A nanobody against a UPF0235 protein

The target was the UPF0235 protein SAMN05444272_3700, possibly one domain of it. The site combined its N-terminal stretch, a pair of strands with their connecting loop, and its C-terminal tail.

Target sequence: MSGAAKPWRLSGDDILIDVRLTPKAAKDGVDGLEILSDGRPVLKARVRAVPEKGAANKALTQLMAKTLGLPKSAVALDSGSTSRLKTLRIANPDADTQAQLDALCAEPSS

Starting nanobody: EVQLVESGGGLVQAGGSLRLSCVASGISVETNLLAWYRQPPGNERDWVATIFKSLLAYADSVKGRFTVSRDNAKNTLYLQMNSLEPEDTATYYCWDWDNRIWGQGTLVTVSS

Computed backbone of the complex, before any changes:
Amino acid sequence: MSGAAKPWRLSGDDILIDVRLTPKAAKDGVDGLEILSDGRPVLKARVRAVPEKGAANKALTQLMAKTLGLPKSAVALDSGSTSRLKTLRIANPDADTQAQLDALCAEPSS
Amino acid sequence: EVQLVESGGGLVQAGGSLRLSCVASGISVETNLLAWYRQPPGNERDWVATIFKSLLAYADSVKGRFTVSRDNAKNTLYLQMNSLEPEDTATYYCWDWDNRIWGQGTLVTVSS
């Protein structure tokens, strides 16, 4: 497997992935790779949930778990609780998890 | 061994144009997430442009003036710089996100 996922990286036994979250969207979804204004690559995601009392953060971790076919407990917020820029931690990823992340990042968001 | 080698820098008058090259070895410009950064004298490196497959992205300060492209047969990344301003004076670096490696840089000086 090629060594570097642009918005995601290994952290010990876990994966960290950088995400830009848009809350209050019409639909939940993972929209692919985006390059931020400072050049950082991130995975773009949208959730219907409002950005209050952690609701959007919870919706994001659940969306990511569902998208990767993982249990809800496998995905947690690592940082960015009050920021549009989040880092998620994926615990105990399996061999297919990295391939799935690469596939999500293969198409840039428009 | 992964190497990125920039060239094409030089002295150019404001309003002029310059094309930078970044020749890659040990990686593929076709598949890697590649970027141009620049470091003005005495300042931090700033992002300039990114290319990844069909994705092209530019910093606001260069949008409409700079174009990133690649030649897969030569394994080379390009930065076409038009309408140059003195504020574009910097050492320009190419960067490979996949391997997290910099080139050595090429100096661009824009005089008024």

Every structure and binding effect described here was predicted by computation, and none was measured. Residues are numbered sequentially, without an antibody scheme. Each design was compared with the parent sequence, meaning the best one so far.

The first design combined T50S in CDR2 with R100L in CDR3. Thr50 had packed against the target's Ile35, while Arg100 had only grazed its Ala5 and Lys6. The pair outperformed the start in silico and became the parent sequence. Ser50 hardly reached Ile35, but Leu100 rested on Ala5. The binder's Leu33 gained Ile35, and its Phe52 traded the target's Lys6 for Ala106 and Glu107. This repacking may explain the gain, though neither mutation can be credited alone.

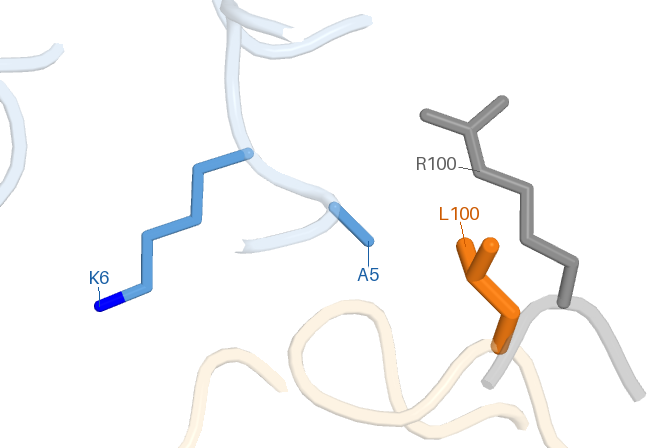
R100L beside the target's Ala5 and Lys6, with the old side chain gray, the new one orange and target residues blue. These views use one predicted model apiece and draw its polar contacts as dashes; the text counts only contacts that most of the models share.

Next came F52E and L100S. In CDR2, Phe52 had covered the target's Leu33, Ala106, Glu107 and Pro108, and Leu100 had lain against its Ala5. This was a far poorer predicted binder, with no reliable placement on the target. Both mutations removed nonpolar surface, and a glutamate near the target's Glu107 may have added repulsion.

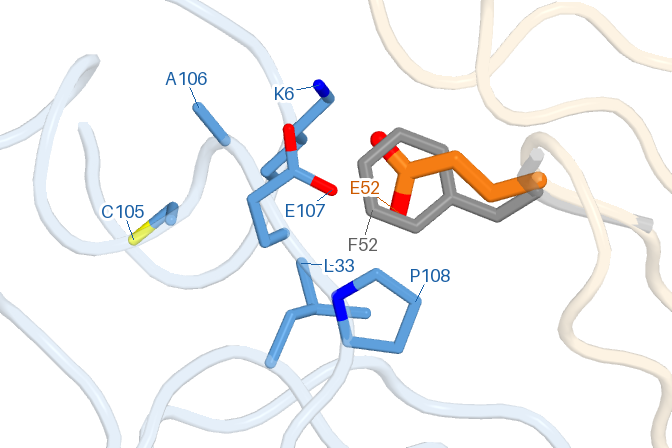
F52E laid onto the earlier pose, near the target's Leu33, Glu107 and Pro108.

N32H was then paired with L100R. Asn32, in CDR1, had no lasting target contact, and Leu100 still rested on the target's Ala5. The combination was computed to be favorable and was carried forward. His32 also lacked a steady partner, but Arg100 now hydrogen-bonded to the backbone of the target's Lys6, and the binder's Phe52 and Asp98 packed against that lysine. Arginine suits exposed backbone carbonyls, although its share of the gain was not isolated.

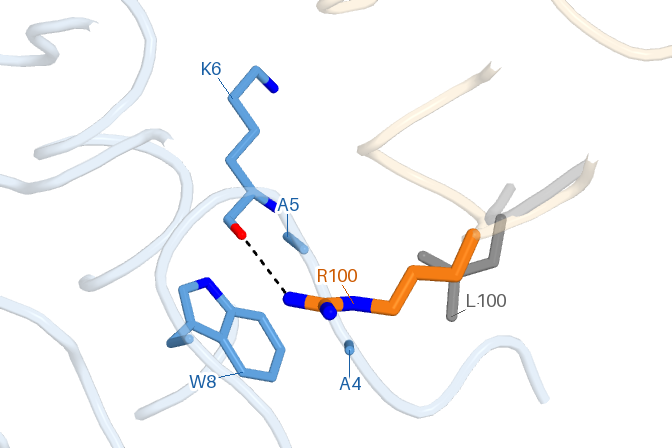
L100R with the target's Ala4, Ala5, Lys6 and Trp8.

S50T and L55E altered CDR2, where Ser50 had brushed the target's Ile35 and Gly39, and Leu55 had packed on its Ile35 and Pro108. The design underperformed badly in silico, and no dependable complex emerged. Threonine had been compatible with the starting complex, so a charge between two nonpolar residues seemed the likelier problem.

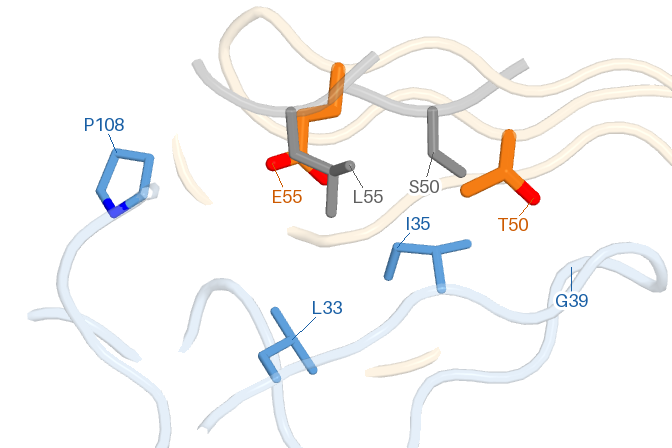
S50T and L55E near the target's Ile35, Gly39 and Pro108.

In the same loop, S54M accompanied L55A. Ser54 had just reached the target's Pro108, alongside Leu55 on Ile35 and Pro108. Binding was predicted to be much weaker, with no convincing pose. Alanine probably could not span the gap that leucine filled, though the methionine may also have interfered.

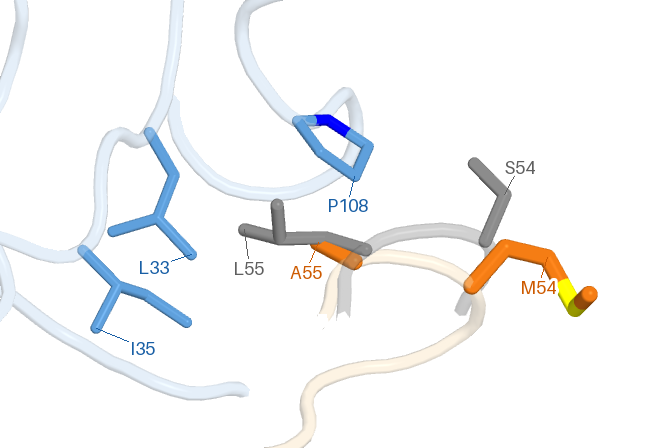
S54M and L55A by the target's Leu33, Ile35 and Pro108.

F52V and R100F replaced the ring lying on the target's Lys6, Leu33 and tail, and the arginine bonded to its Lys6 backbone. Together they were predicted to be severely damaging, leaving the binding orientation uncertain. Valine offers much less surface than phenylalanine, and the new ring at position 100 could not donate a hydrogen bond.

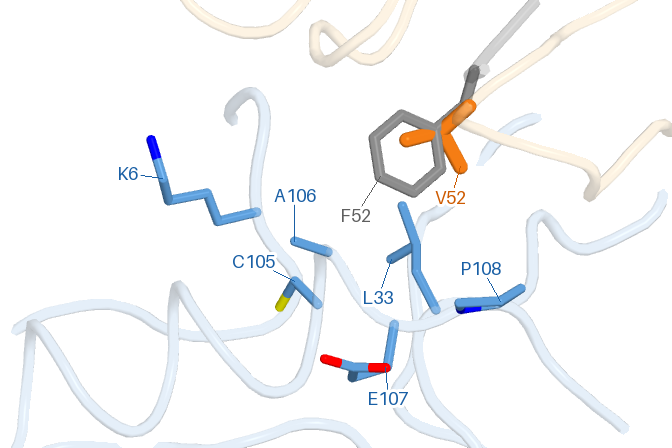
F52V with the target's Lys6, Leu33 and Cys105 through Pro108.

Another design joined S50D to W97F. Ser50 had lightly touched the target's Ile35 and Gly39, while Trp97 in CDR3 had packed on its Pro41. The result was computed to be highly unfavorable, and the nanobody found no clear position. Burying an aspartate beside isoleucine could be costly, as could shrinking the ring against the proline.

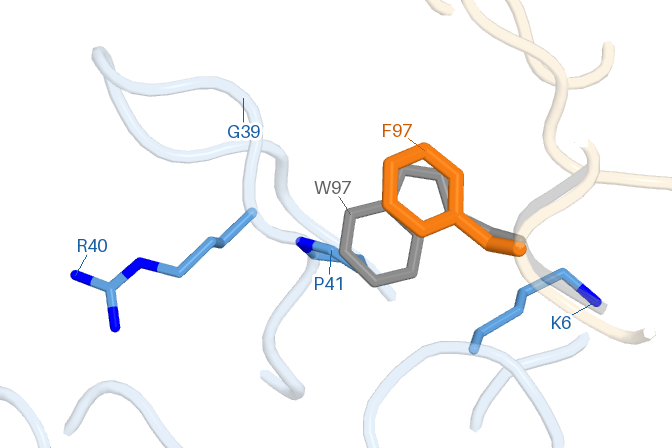
W97F superimposed on the earlier pose, near the target's Gly39, Arg40 and Pro41.

S28T and E30R changed two CDR1 residues that made no consistent contact with the target. The design underperformed the parent sequence in silico. Neither new residue engaged the target, so the contacts did not explain the loss.

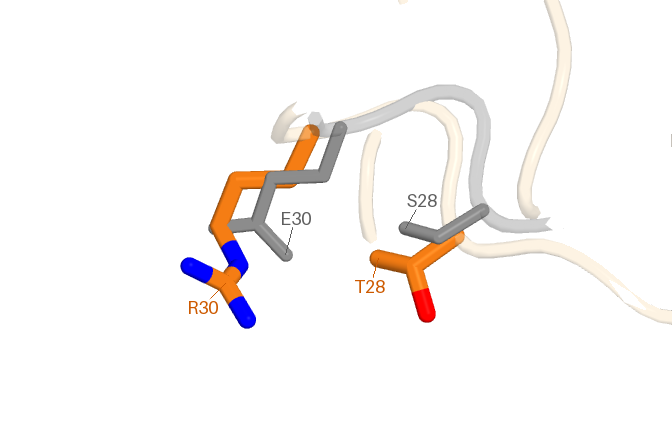
S28T and E30R, with no target residue close enough to draw.

L33D was combined with S50T. The binder's Leu33 had nestled against the target's Lys6, Ile35 and Pro41, and Ser50 had skimmed its Ile35 and Gly39. This was a much poorer predicted binder, without a trustworthy pose. Aspartate was probably ill suited to the nonpolar patch, even with a lysine nearby.

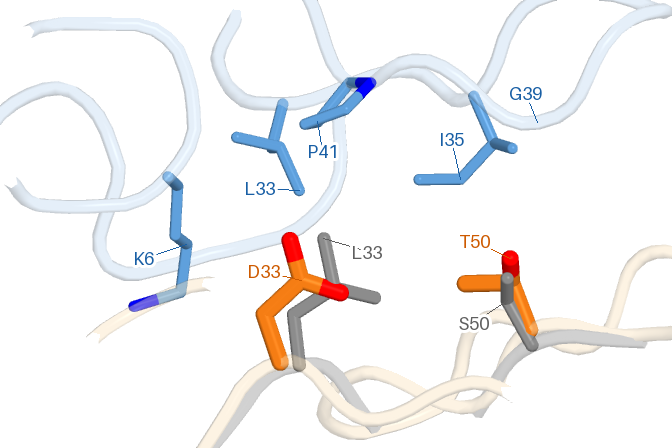
L33D and S50T laid onto the earlier pose, near the target's Lys6, Ile35 and Pro41.

L33F came with S54N, replacing that same leucine on the target's Lys6, Ile35 and Pro41 and the serine at the edge of its Pro108. The pair was predicted to bind far more weakly, and no settled complex appeared. Phenylalanine kept the nonpolar character, suggesting that shape mattered too, although the asparagine could have contributed.

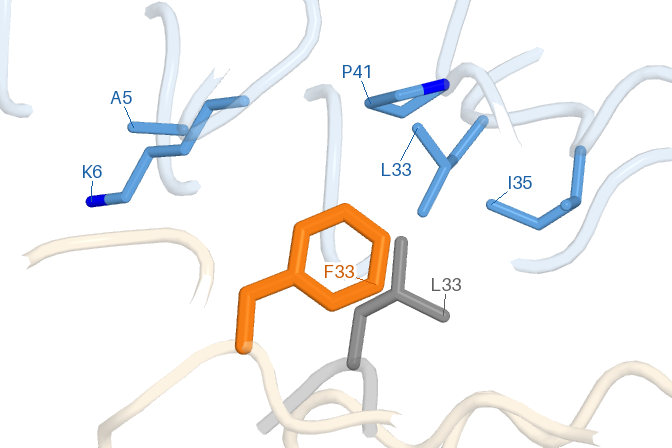
L33F among the target's Ala5, Lys6, Ile35 and Pro41.

The single mutation D98G, in CDR3, removed an aspartate that had packed against the target's Lys6 and formed a salt bridge with it. It was predicted to be advantageous and became the parent sequence. Gly98 hydrogen-bonded to Lys6 through its own backbone. The binder's Leu33 and Phe52 let go of that lysine, but Leu33 gained packing on the target's Ala5 and a backbone-to-backbone hydrogen bond with Ala4, against which His32 now rested. Removing the side chain apparently let the N-terminal stretch settle against CDR1, outweighing the salt bridge.

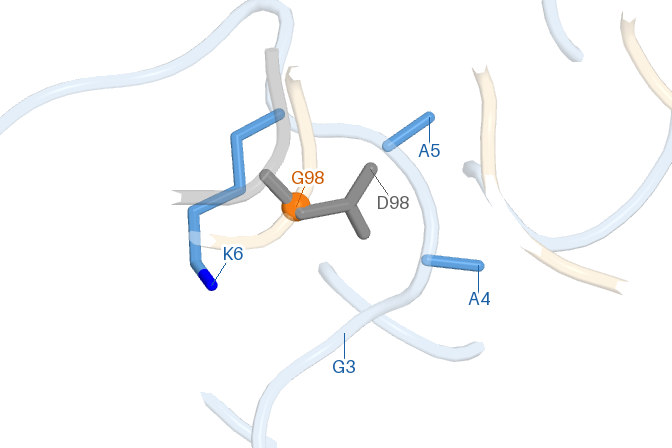
D98G beside the target's Gly3, Ala4, Ala5 and Lys6.

R100L was then tried alone, at a point when Arg100 bonded to the backbone of the target's Lys6 and Trp8. It was predicted to be tolerated, with essentially no change, and the parent sequence was kept. Leu100 made no steady contact, but the binder's Phe52 reached the target's Ala4, while Trp97 gained packing on Ala5 and a backbone-to-backbone bond with Lys6. These contacts may have compensated for the arginine.

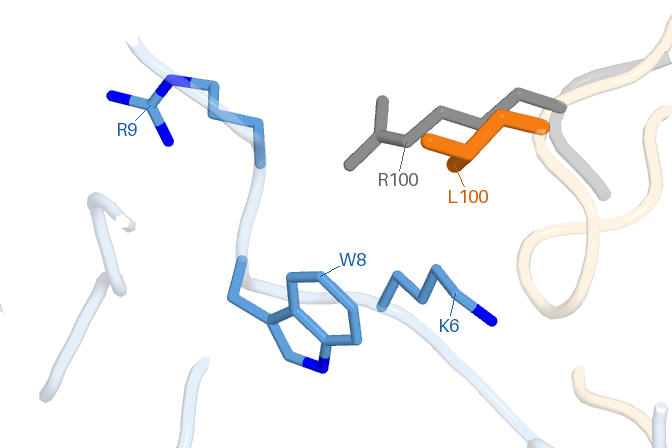
R100L near the target's Lys6, Trp8 and Arg9.

F52Y added a hydroxyl to the ring that packed on the target's Ala5, Leu33, Ala106, Glu107 and Pro108. The mutation was computed to be strongly unfavorable. Tyr52 hydrogen-bonded to the backbone of the target's Cys105 and Ala106 but lost Glu107, and the binder's Lys53 stopped packing on Glu107 and Pro108. Accommodating the hydroxyl probably shifted the tail, costing more than the new bonds repaid.

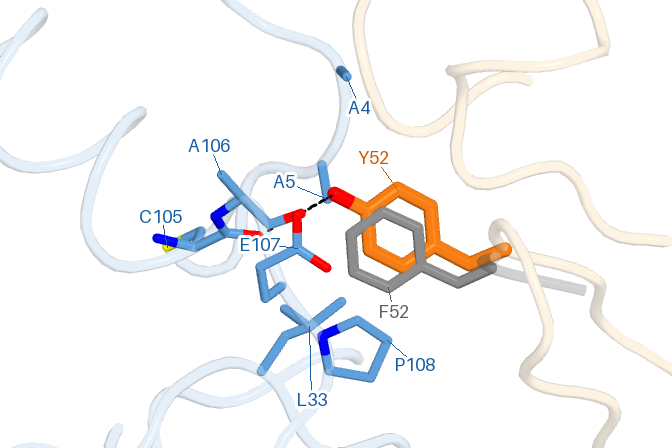
F52Y with the target's Ala5, Leu33 and Cys105 through Pro108.

F52S and G98L exchanged that same ring, with its five target partners, and the glycine bonded to the target's Lys6. The design fell far below the parent sequence in silico and could not be placed with confidence. Serine likely left a hollow, while leucine may have crowded the N-terminal stretch.

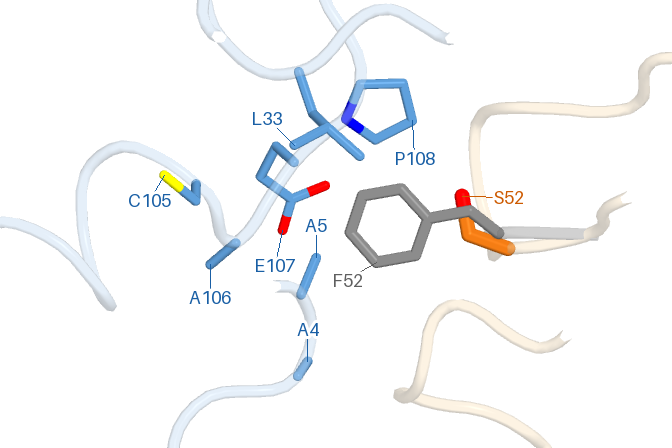
F52S superimposed on the earlier pose, near the target's Ala5, Leu33 and Pro108.

L33Y and G98Y introduced two tyrosines. The binder's Leu33 had bonded to the target's Ala4 backbone and packed on Ala5, Ile35 and Pro41, while Gly98 had bonded to Lys6. Predicted binding was far weaker, with no credible arrangement of the chains. Either ring may have been too bulky for these close approaches.

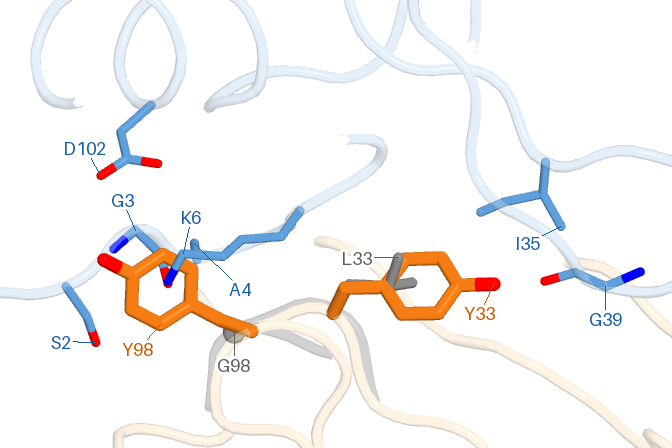
L33Y and G98Y laid onto the earlier pose, near the target's Ala4, Lys6 and Ile35.

H32V was paired with D96E in CDR3. His32 had packed on the target's Ala4, which Asp96 had only grazed. The mutations were predicted to be very damaging. Val32 now packed on the target's Gly3, and Glu96 brushed it. The binder lost its hydrogen bonds from Leu33 to Ala4 and from Gly98 and Arg100 to Lys6, suggesting that the N-terminal stretch had slipped out of alignment.

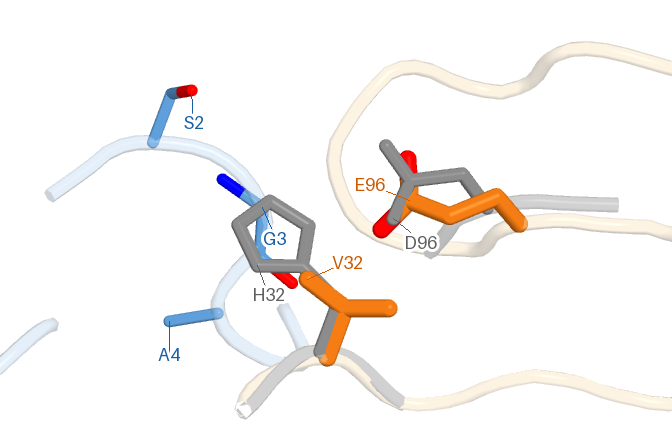
H32V and D96E beside the target's Ser2, Gly3 and Ala4.

F52Y returned with R100W. Phe52 had spanned the target's Ala5, Leu33 and tail, and Arg100 had held the backbone of its Lys6 and Trp8. This was a far poorer predicted binder. Tyr52 kept only Pro108, the binder's Lys53 and Leu55 lost their packing on that proline, and Trp100 scarcely met Lys6. Given its effect alone, tyrosine could account for much of the loss.

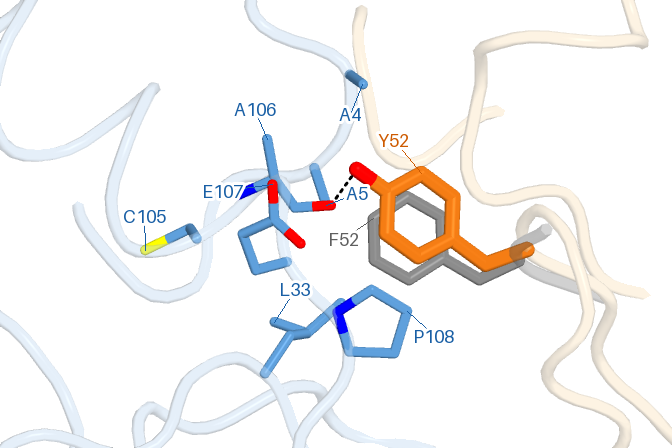
F52Y among the target's Ala5, Leu33, Ala106, Glu107 and Pro108.

K53R and S54R placed two arginines in CDR2. Lys53 had bonded to the target's Ala106 backbone, packed on Glu107 and Pro108, and formed a salt bridge with Glu107, while Ser54 had skirted Pro108. The design was predicted to bind more weakly. Arg53 preserved all of the lysine's interactions, and Arg54 merely brushed Glu107, Pro108 and Ser109, so the contacts offered no clear explanation.

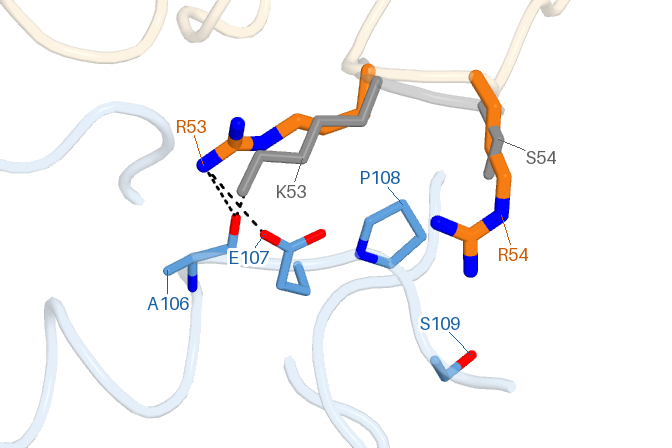
K53R and S54R along the target's Ala106 through Ser109.

L33F was tested by itself, replacing the leucine that bonded to the target's Ala4 backbone and packed on Ala5, Ile35 and Pro41. It underperformed by a wide margin in silico, yielding no reliable pose. With no second mutation involved, the likeliest reading was that this space fitted leucine but not a rigid aromatic ring.

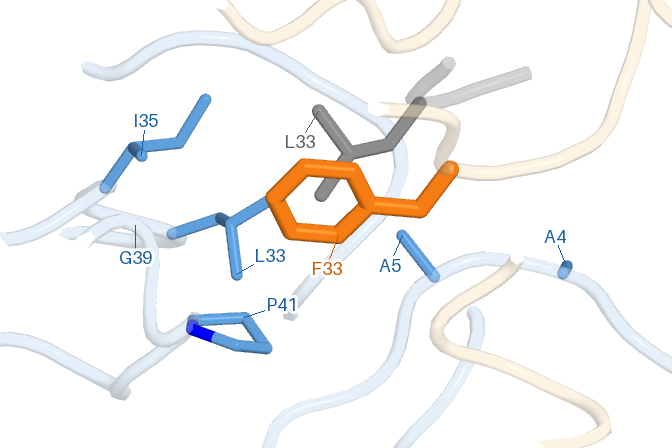
L33F with the target's Ala4, Ala5, Ile35 and Pro41.

The best design overall carried N32H, T50S and D98G, with position 100 back at arginine. It was a far better predicted binder than the start, although its modelled interface was only moderately certain.

Final nanobody: EVQLVESGGGLVQAGGSLRLSCVASGISVETHLLAWYRQPPGNERDWVASIFKSLLAYADSVKGRFTVSRDNAKNTLYLQMNSLEPEDTATYYCWDWGNRIWGQGTLVTVSS

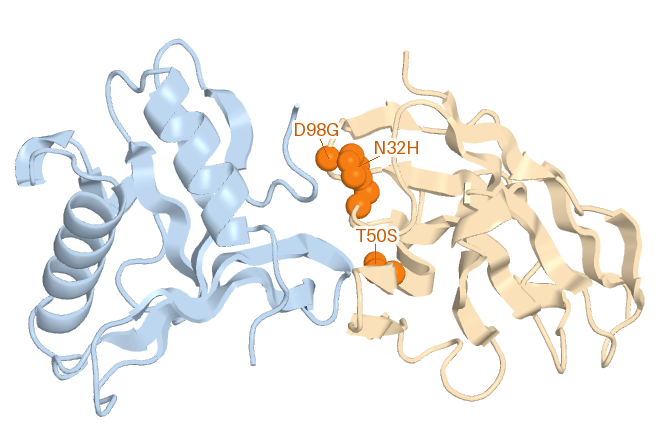
The final complex, with the target pale blue, the binder pale orange and the side chains that differ from the start as orange spheres.

For this target, the predictions favor closely fitted nonpolar side chains: leucine at binder position 33 against the target's Ala5, Ile35 and Pro41, and phenylalanine at 52 between its Leu33 and tail. The binder's Leu55 on Pro108 and Trp97 on Pro41 also look worth keeping, though they were changed only in pairs. Its framework Trp47 and CDR2 Ala57, both on Ile35, were never varied.

Around that core, the predictions favor glycine at binder position 98, apparently leaving room for backbone bonds to the target's N-terminal stretch. They also support retaining His32 beside the target's Ala4, a small Ser50 near Ile35, and Lys53 opposite Glu107. Position 100 accepts arginine or leucine. They argue against aromatic rings at 33, a ring hydroxyl at 52 and, less directly, smaller side chains or negative charges on the nonpolar patch.